Scientist: The target is a response regulator from an unclassified Cyanobium, possibly just one domain of it: MSGHQKHLSVAVVDDDPRIRELLALELADLGSTATVYASAEELLVDPQCPGFDLLLLDLVLPGIDGFKALQRLRAKGHQGQIVIISANWNLGRSQQLIAAGANDYIVKTSLLEQLPELLANLLPGLKPCPGQERALQSA

The starting binder is a nanobody: DVQLVESGGGLVQPGGSLRLSCAASESISSSSVMAWYRQGPGEQRELVAVITRRGNTVYADSVKGRFTISRDNAKNMVYLLMSNLRPEDTAVYYCNRFGGPPWGQGTQVTVSS

In silico complex, binder last:
């Protein structure tokens, strides 16, 4: 009976404004709020940073890259989910990122296709909408 | 292992319109994030437009307001409607899954008087 879609507070860090816009639109359609950042530096100084349920963090960024940002976030005690996103898959990099405290490492095209499942798995007590439930099974 | 065939390019005058088509495998078109790219003479390939499975779209600044990406999942097609074409839109246009290679042959669009 109780299957309310819970809104998540999501940070998106990517230096490509089109990726930021696309993820913000997709997250809004799924009932979550996105705050977008063009750099890791902007995220790290934002007082909102400790409050995000999910960080979608691009691996390749100018300045502080995604791996260094991940290390700083965990060193500061950030408890939210951190998912590293990348244009390219790399098994060795995936293992390195997970060891450093990332919850997942996802190729950007796969992220956009799997976003409903990712959000549902962050809140296992919430059920996805009926259409999203089928998408999760196909992922 | 997606099969993609671009078509609909041609020679057009400035201010004109063209509709590009992309025939894609059903599994990619219905479930994938799809994109159009272009490469002009002596230029690097650039992203032009993206359409998600849910129908959300983003555009390069240079084409925003003039180009429209769309999809028809029943026909396994992706389209790019190009309006108010300018000489700088001259390029080979490629349709692909968002994320890049491999690239097909593309379709040539030439805008000149």
């Amino acid at each position: 009976m109780s299957g309310h879609q819970k809104h998540l507070s999501v940070a998106v860090v990517d230096d490509d404004p089109r990726i930021r816009e696309l993820l913000a639109l997709e997250l809004a359609d799924l009932g979550s709020t996105a705050t977008v950042y063009a750099s890791a530096e902007e995220l790290l100084v934002d007082p909102q940073c400790p409050g995000f349920d999910l960080l979608l963090l691009d691996l390749v960024l100018p300045g502080i890259d995604g791996f260094k940002a991940l290390q700083r976030l965990r060193a500061k005690g950030h408890q939210g989910q951190i998912v590293i996103i990348s244009a390219n898959w790399n098994l060795g990099r995936s293992q390195q990122l997970i060891a450093a405290g990332a919850n997942d490492y996802i190729v950007k095209t796969s992220l956009l296709e799997q976003l409903p499942e990712l959000l549902a798995n962050l809140l296992p007590g919430l059920k996805p909408c009926p259409g999203q439930e089928r998408a999760l099974q196909s992922a | 292992d997606v099969q993609l065939v671009e078509s609909g390019g041609g020679l057009v005058q400035p201010g004109g319109s063209l509709r590009l088509s992309c025939a894609a495998s059903e599994s990619i078109s219905s479930s994938s994030v799809m994109a159009w790219y272009r490469q002009g003479p002596g230029e690097q390939r650039e992203l032009v437009a993206v359409i998600t499975r849910r129908g959300n779209t983003v555009y390069a600044d240079s084409v925003k307001g003039r180009f429209t990406i769309s999809r028809d999942n029943a026909k396994n097609m992706v389209y790019l409607l190009m309006s108010n074409l300018r000489p700088e839109d001259t390029a080979v246009y490629y349709c692909n899954r968002f994320g890049g290679p491999p690239w097909g042959q593309g379709t040539q669009v030439t805008v000149s008087s």

Numbering each chain sequentially, where do they meet?

Colleague: On a helical surface of the target. The nanobody's CDR2 covers Glu21, Leu22, Leu25, Glu26 and Asp29, while its framework meets Arg18. CDR1 and CDR3 reach the target's Ile19, Thr109, Leu112 and Glu113. All the structures and binding effects here come from prediction, with nothing measured in a laboratory.

Scientist: What do F98L, G99F and G100Y do in CDR3?

Colleague: They give a predicted gain and become the baseline. The binder's Phe98 lies against the target's Ile19, Thr109 and Leu112, whereas Leu98 keeps just a backbone hydrogen bond to Thr109. Phe99, replacing a glycine that only grazes Thr109, reaches Ile19, Ala87 and Lys108. Position 100 makes no lasting contact either way. The relocated ring may cover this greasy patch better, but no replacement is isolated.

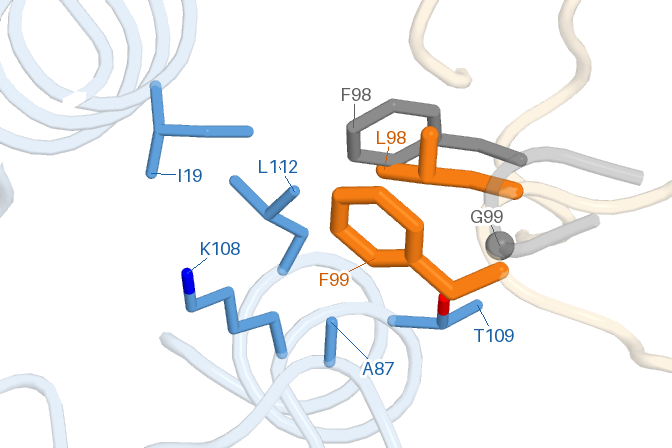
F98L and G99F beside target Ile19, Ala87, Lys108, Thr109 and Leu112, with old side chains gray, new ones orange and target residues blue. Dashes in these pictures mark polar contacts in a single prediction; the text follows the consensus of the predictions, so the two can differ.

Scientist: And S31F and S32P in CDR1, with P101E in CDR3?

Colleague: That design ranks worse. Both serines skim the target's Glu113. Pro32 settles against Thr109, Leu112 and Glu113, but Phe31 finds no steady partner and Glu101 only brushes Asn88. The binder's Val33 loses its packing and backbone hydrogen bond with Glu113, which may outweigh the new contacts.

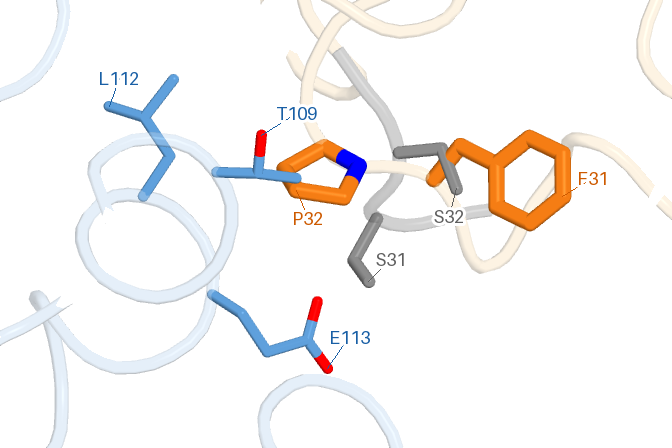
S32P and S31F near target Thr109, Leu112 and Glu113, with the old binder overlaid on the new pose.

Scientist: How about S31K, R54K and F99Q, across all three loops?

Colleague: A large predicted loss, with no reliable placement of the binder. In the baseline, Ser31 is peripheral, but Arg54 forms a salt bridge with the target's Glu26 and rests against Asp29 and Leu30. Lysine keeps the charge with less hydrogen-bonding capacity, and glutamine removes Phe99's ring. Either could matter.

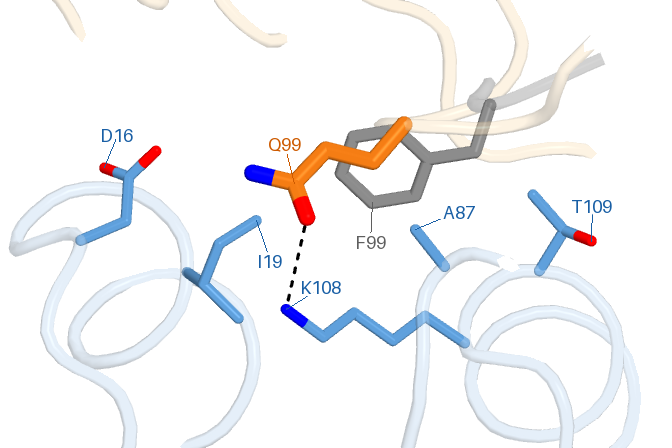
F99Q with target Asp16, Ile19, Ala87, Lys108 and Thr109.

Scientist: What does S32P do alone?

Colleague: It ranks far worse. Pro32 presses on the target's Glu113 more than serine does, but the binder's Val33 again loses its hold there, and Arg97 leaves the target's Thr109. Proline restricts the backbone, perhaps awkwardly for this version of the loop.

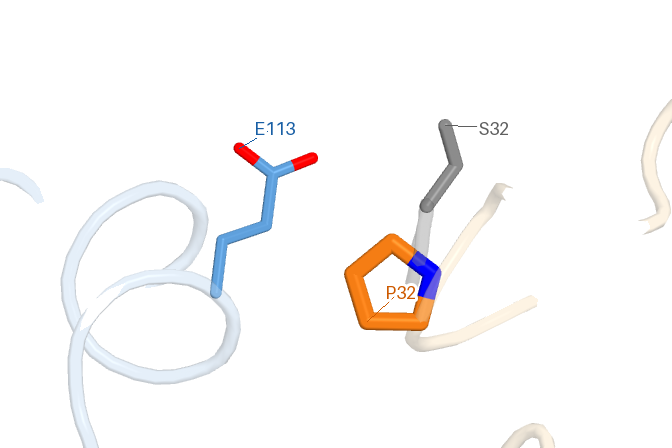
S32P beside target Glu113.

Scientist: Suppose the replacements are V33I, T57S and F99I.

Colleague: They are predicted to weaken binding greatly, leaving the pose uncertain. Isoleucine adds bulk where the binder's Val33 already meets the target's Leu112 and Glu113, and at 99 it replaces a flat ring with a branched chain. CDR2's Thr57 has only glancing contacts to lose. Poor fit at 33 or 99 is plausible.

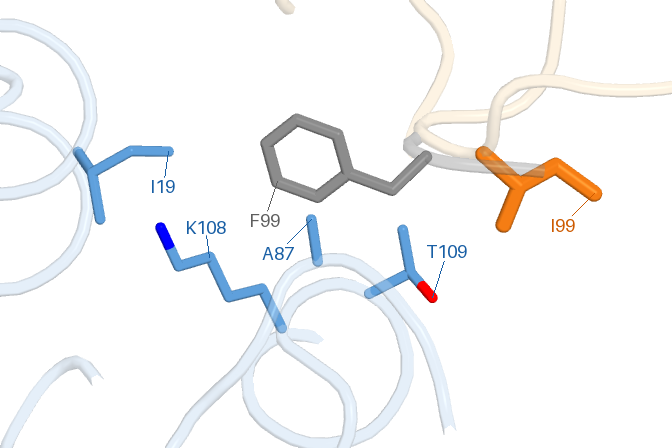
F99I with target Ile19, Ala87, Lys108 and Thr109.

Scientist: And S32Q, L98Q and F99L?

Colleague: Far worse in rank, and no dependable complex emerges. Positions 32 and 98 gain polar amides, while leucine may not span the target's Ile19, Ala87 and Lys108 as Phe99 does. Their effects cannot be separated.

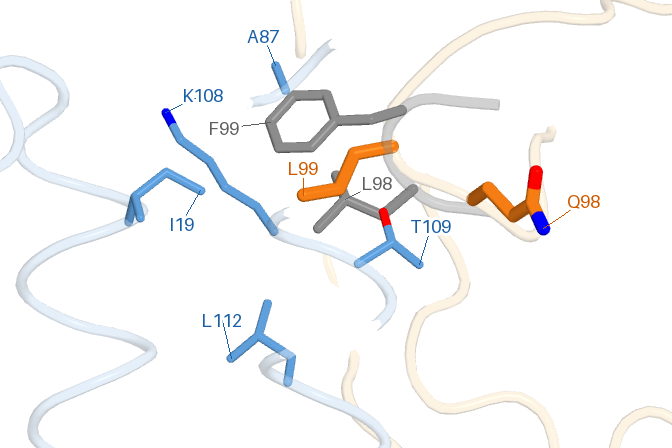
F99L and L98Q near target Ile19, Ala87, Lys108, Thr109 and Leu112, overlaid on the earlier pose.

Scientist: What happens with S31D, Y59G and L98E?

Colleague: The predicted loss is large, and the binder's position is unresolved. The new acids lie near the target's Glu113 and could repel it. Tyr59 in CDR2 scarcely reaches the target's Arg18, but glycine there might loosen the binder's own structure.

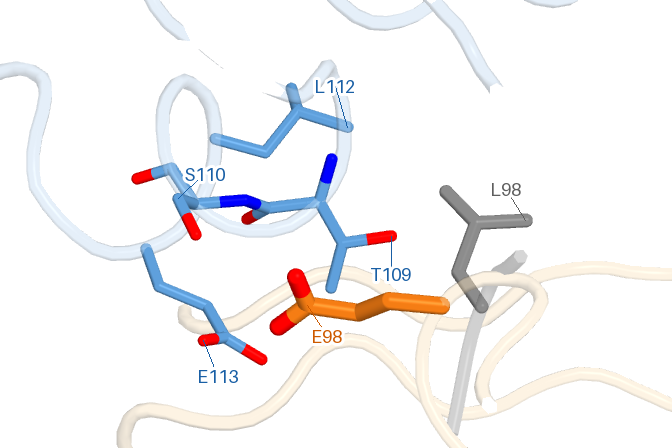
L98E near target Thr109, Ser110, Leu112 and Glu113, overlaid on the earlier pose.

Scientist: What about S32K, V50A and Y59R?

Colleague: This design ranks worse. Lys32 lies against the target's Glu113 without a salt bridge, and Arg59 stays as marginal as tyrosine. In CDR2, Ala50 hardly reaches the target's Leu22, which valine covers, and the binder's Thr52 loses that contact too. Thinner hydrophobic packing may be the cost.

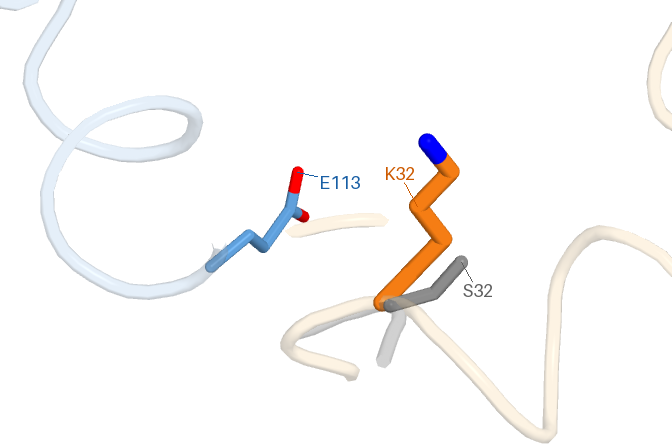
S32K beside target Glu113.

Scientist: And R53S in CDR2?

Colleague: It is predicted to strengthen binding and joins the baseline. Neither arginine nor serine holds a steady contact with the target, so the contacts don't explain why.

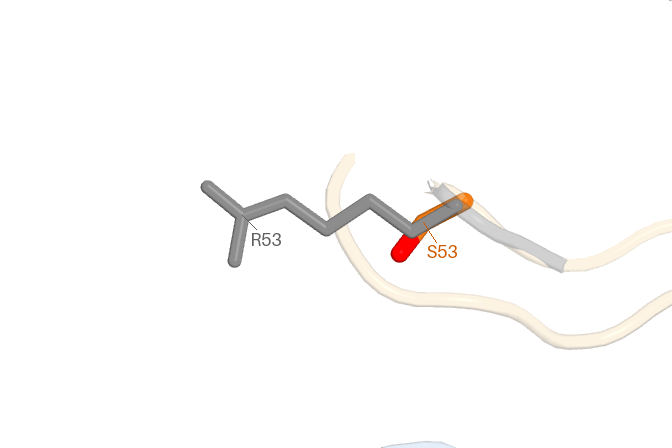
R53S, with the old binder overlaid on the new pose and no target residue close enough to draw.

Scientist: How does V33A fare in CDR1?

Colleague: It ranks about level, so Val33 stays. Alanine gives up the target's Glu113 and only skims Leu112. The binder's Arg97 loses its salt bridge to Glu113, and both it and Leu98 leave Thr109. In exchange, Ser31 hydrogen-bonds to Glu113, and Phe99 and Tyr100 rest on Thr109. The trade appears to balance.

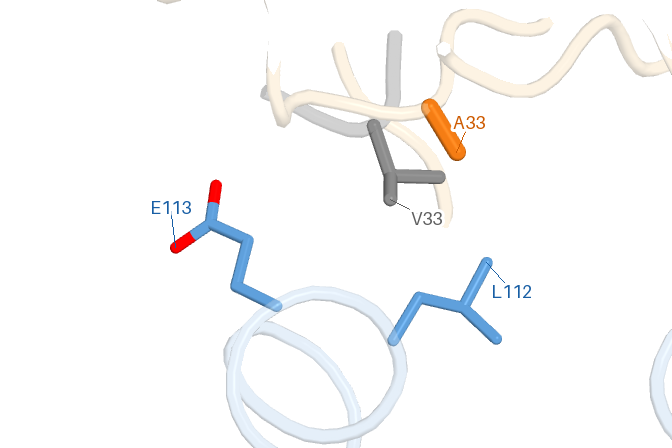
V33A beside target Leu112 and Glu113.

Scientist: And S31F by itself?

Colleague: A predicted loss. Serine's faint touch on the target's Glu113 gives way to a ring with no stable partner. The binder's Ser32 now meets Glu113, but Val33 loses its packing and hydrogen bond there, suggesting an unhelpful loop shift.

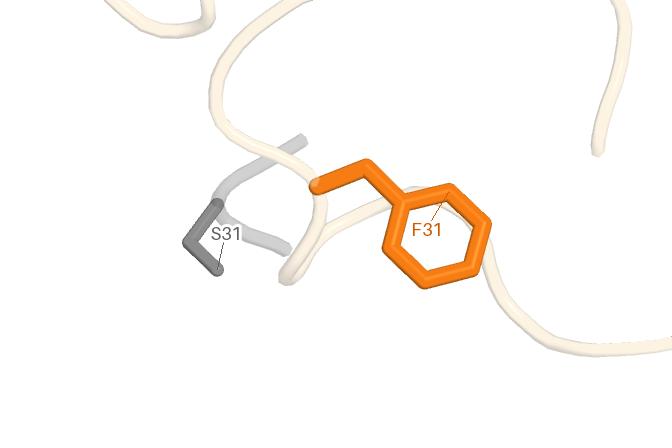
S31F, with the old binder overlaid on the new pose and no target residue close enough to draw.

Scientist: What comes of S32P, V33L and V58A?

Colleague: They rank far worse, with no trustworthy pose. Leucine may crowd position 33 beside the rigid proline. In CDR2, alanine shortens Val58, which spans the target's Arg18, Glu21 and Leu22. Both sides of the interface could suffer.

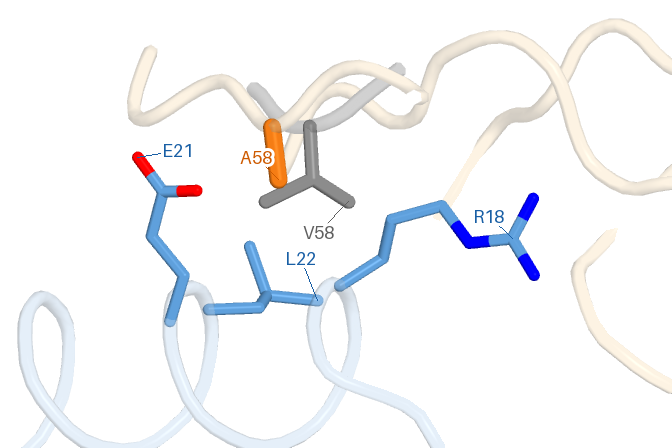
V58A with target Arg18, Glu21 and Leu22.

Scientist: And T52I, Y59F and R97V?

Colleague: Predicted binding weakens sharply, and the docking is uncertain. Isoleucine lacks the hydroxyl with which Thr52 can hydrogen-bond to the target's Glu26, and valine cannot make Arg97's salt bridge to Glu113. Those seem likelier causes than removing the peripheral Tyr59's hydroxyl.

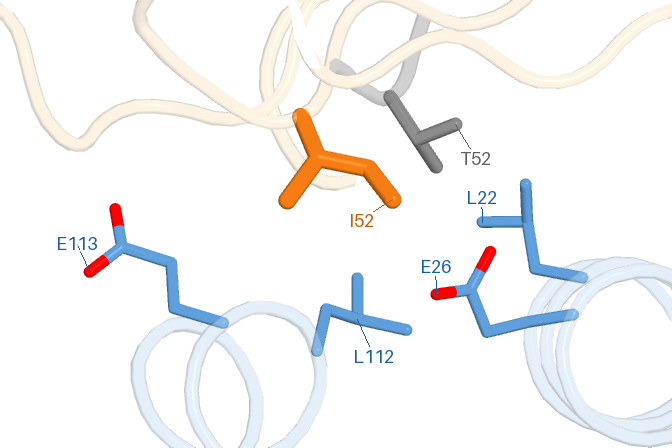
T52I with target Leu22, Glu26, Leu112 and Glu113.

Scientist: What does N56Y do in CDR2?

Colleague: It brings a large predicted loss by itself, with no convincing pose. The binder's Asn56 sits against the target's Leu25 and hydrogen-bonds to Glu26 and Asp29. A bulky ring probably cannot reproduce that compact polar fit.

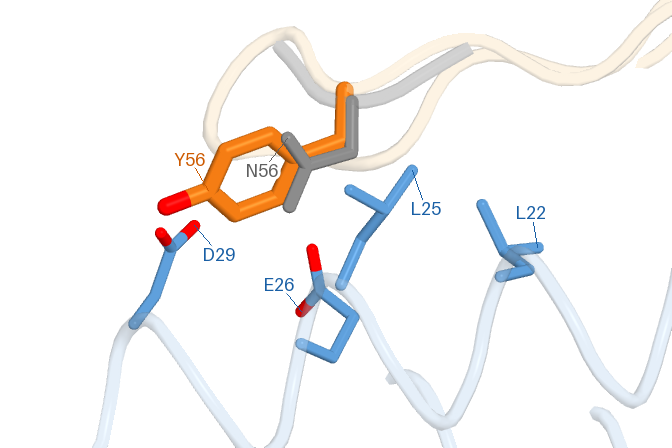
N56Y near target Leu22, Leu25, Glu26 and Asp29, overlaid on the earlier pose.

Scientist: How about S31K, S32Y and F99Q?

Colleague: That design ranks far worse. Lys31 and Tyr32 only graze the target's Glu113, like the serines. Gln99 merely brushes Ala87 and Thr109, giving up the ring's contacts with Ile19 and Lys108. Every design removing Phe99 ranks poorly, which suggests the ring matters, though other replacements always accompany its removal.

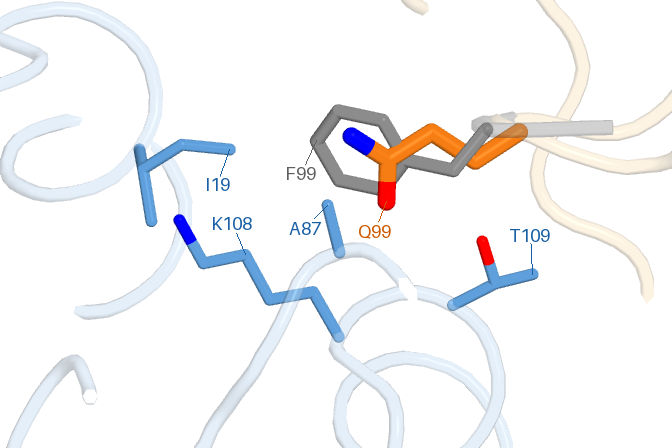
F99Q with target Ile19, Ala87, Lys108 and Thr109.

Scientist: And S31F, S32P and V33A together?

Colleague: They yield a predicted gain and become the baseline. Pro32 takes over Val33's packing against the target's Leu112 and Glu113, while Ala33 just skims Leu112 and Phe31 has no lasting contact. As with V33A alone, the binder's Phe99 and Tyr100 meet Thr109, and Arg97 and Leu98 let go. None of these replacements helps singly. Perhaps alanine makes room for an arrangement that suits proline, but Phe31's role is unexplained.

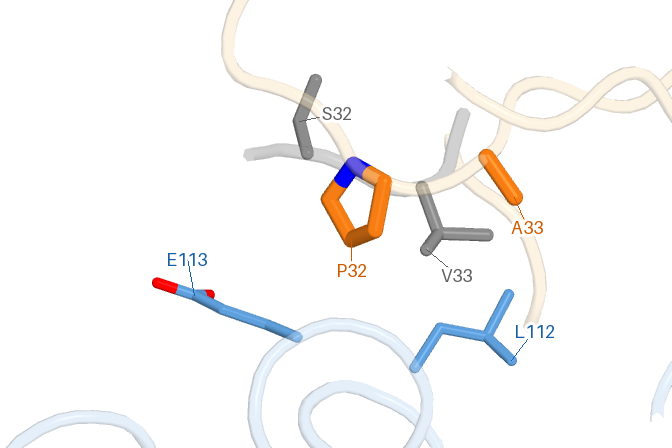
V33A and S32P beside target Leu112 and Glu113.

Scientist: Which design is best overall?

Colleague: That one, carrying S31F, S32P, V33A, R53S, F98L, G99F and G100Y. It ranks far better than the start, with a confidently predicted interface. Its sequence is: DVQLVESGGGLVQPGGSLRLSCAASESISSFPAMAWYRQGPGEQRELVAVITSRGNTVYADSVKGRFTISRDNAKNMVYLLMSNLRPEDTAVYYCNRLFYPPWGQGTQVTVSS

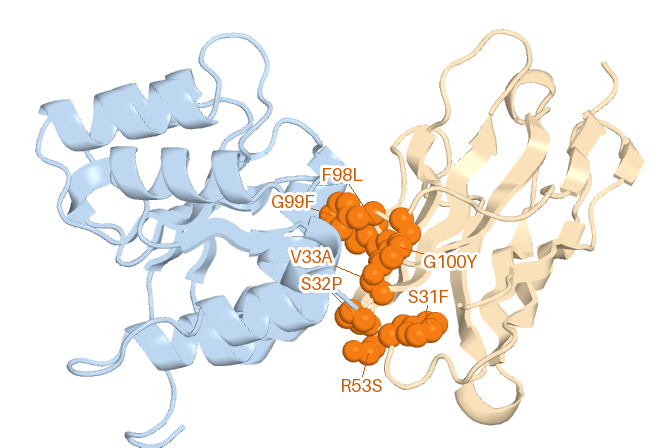
The whole final complex, with the target pale blue, the binder pale orange and side chains that differ from the start as orange spheres.

Scientist: So what does this target want from a binder?

Colleague: The predictions favor polar partners for its acids and close packing on its hydrophobic residues. The binder's Thr52, Arg54 and Asn56 engage the target's Glu26 and Asp29, with the small amide at 56 best supported. Valines at 50 and 58 cover Leu22. From the framework, Leu47 meets Arg18 and Lys64 forms a salt bridge with Glu21.

Across the site, they favor an aromatic ring at binder position 99 against the target's Ile19, Lys108 and Thr109, with Tyr100 alongside, and Pro32 against Leu112 and Glu113. Serine is preferred to arginine at 53.

Avoid a bulky ring at 56, and adding Phe31 or Pro32 while Val33 remains. Less certainly, since the evidence comes from combined replacements, avoid removing Phe99, enlarging 33, shrinking 50 or 58, or placing acids near the target's Glu113.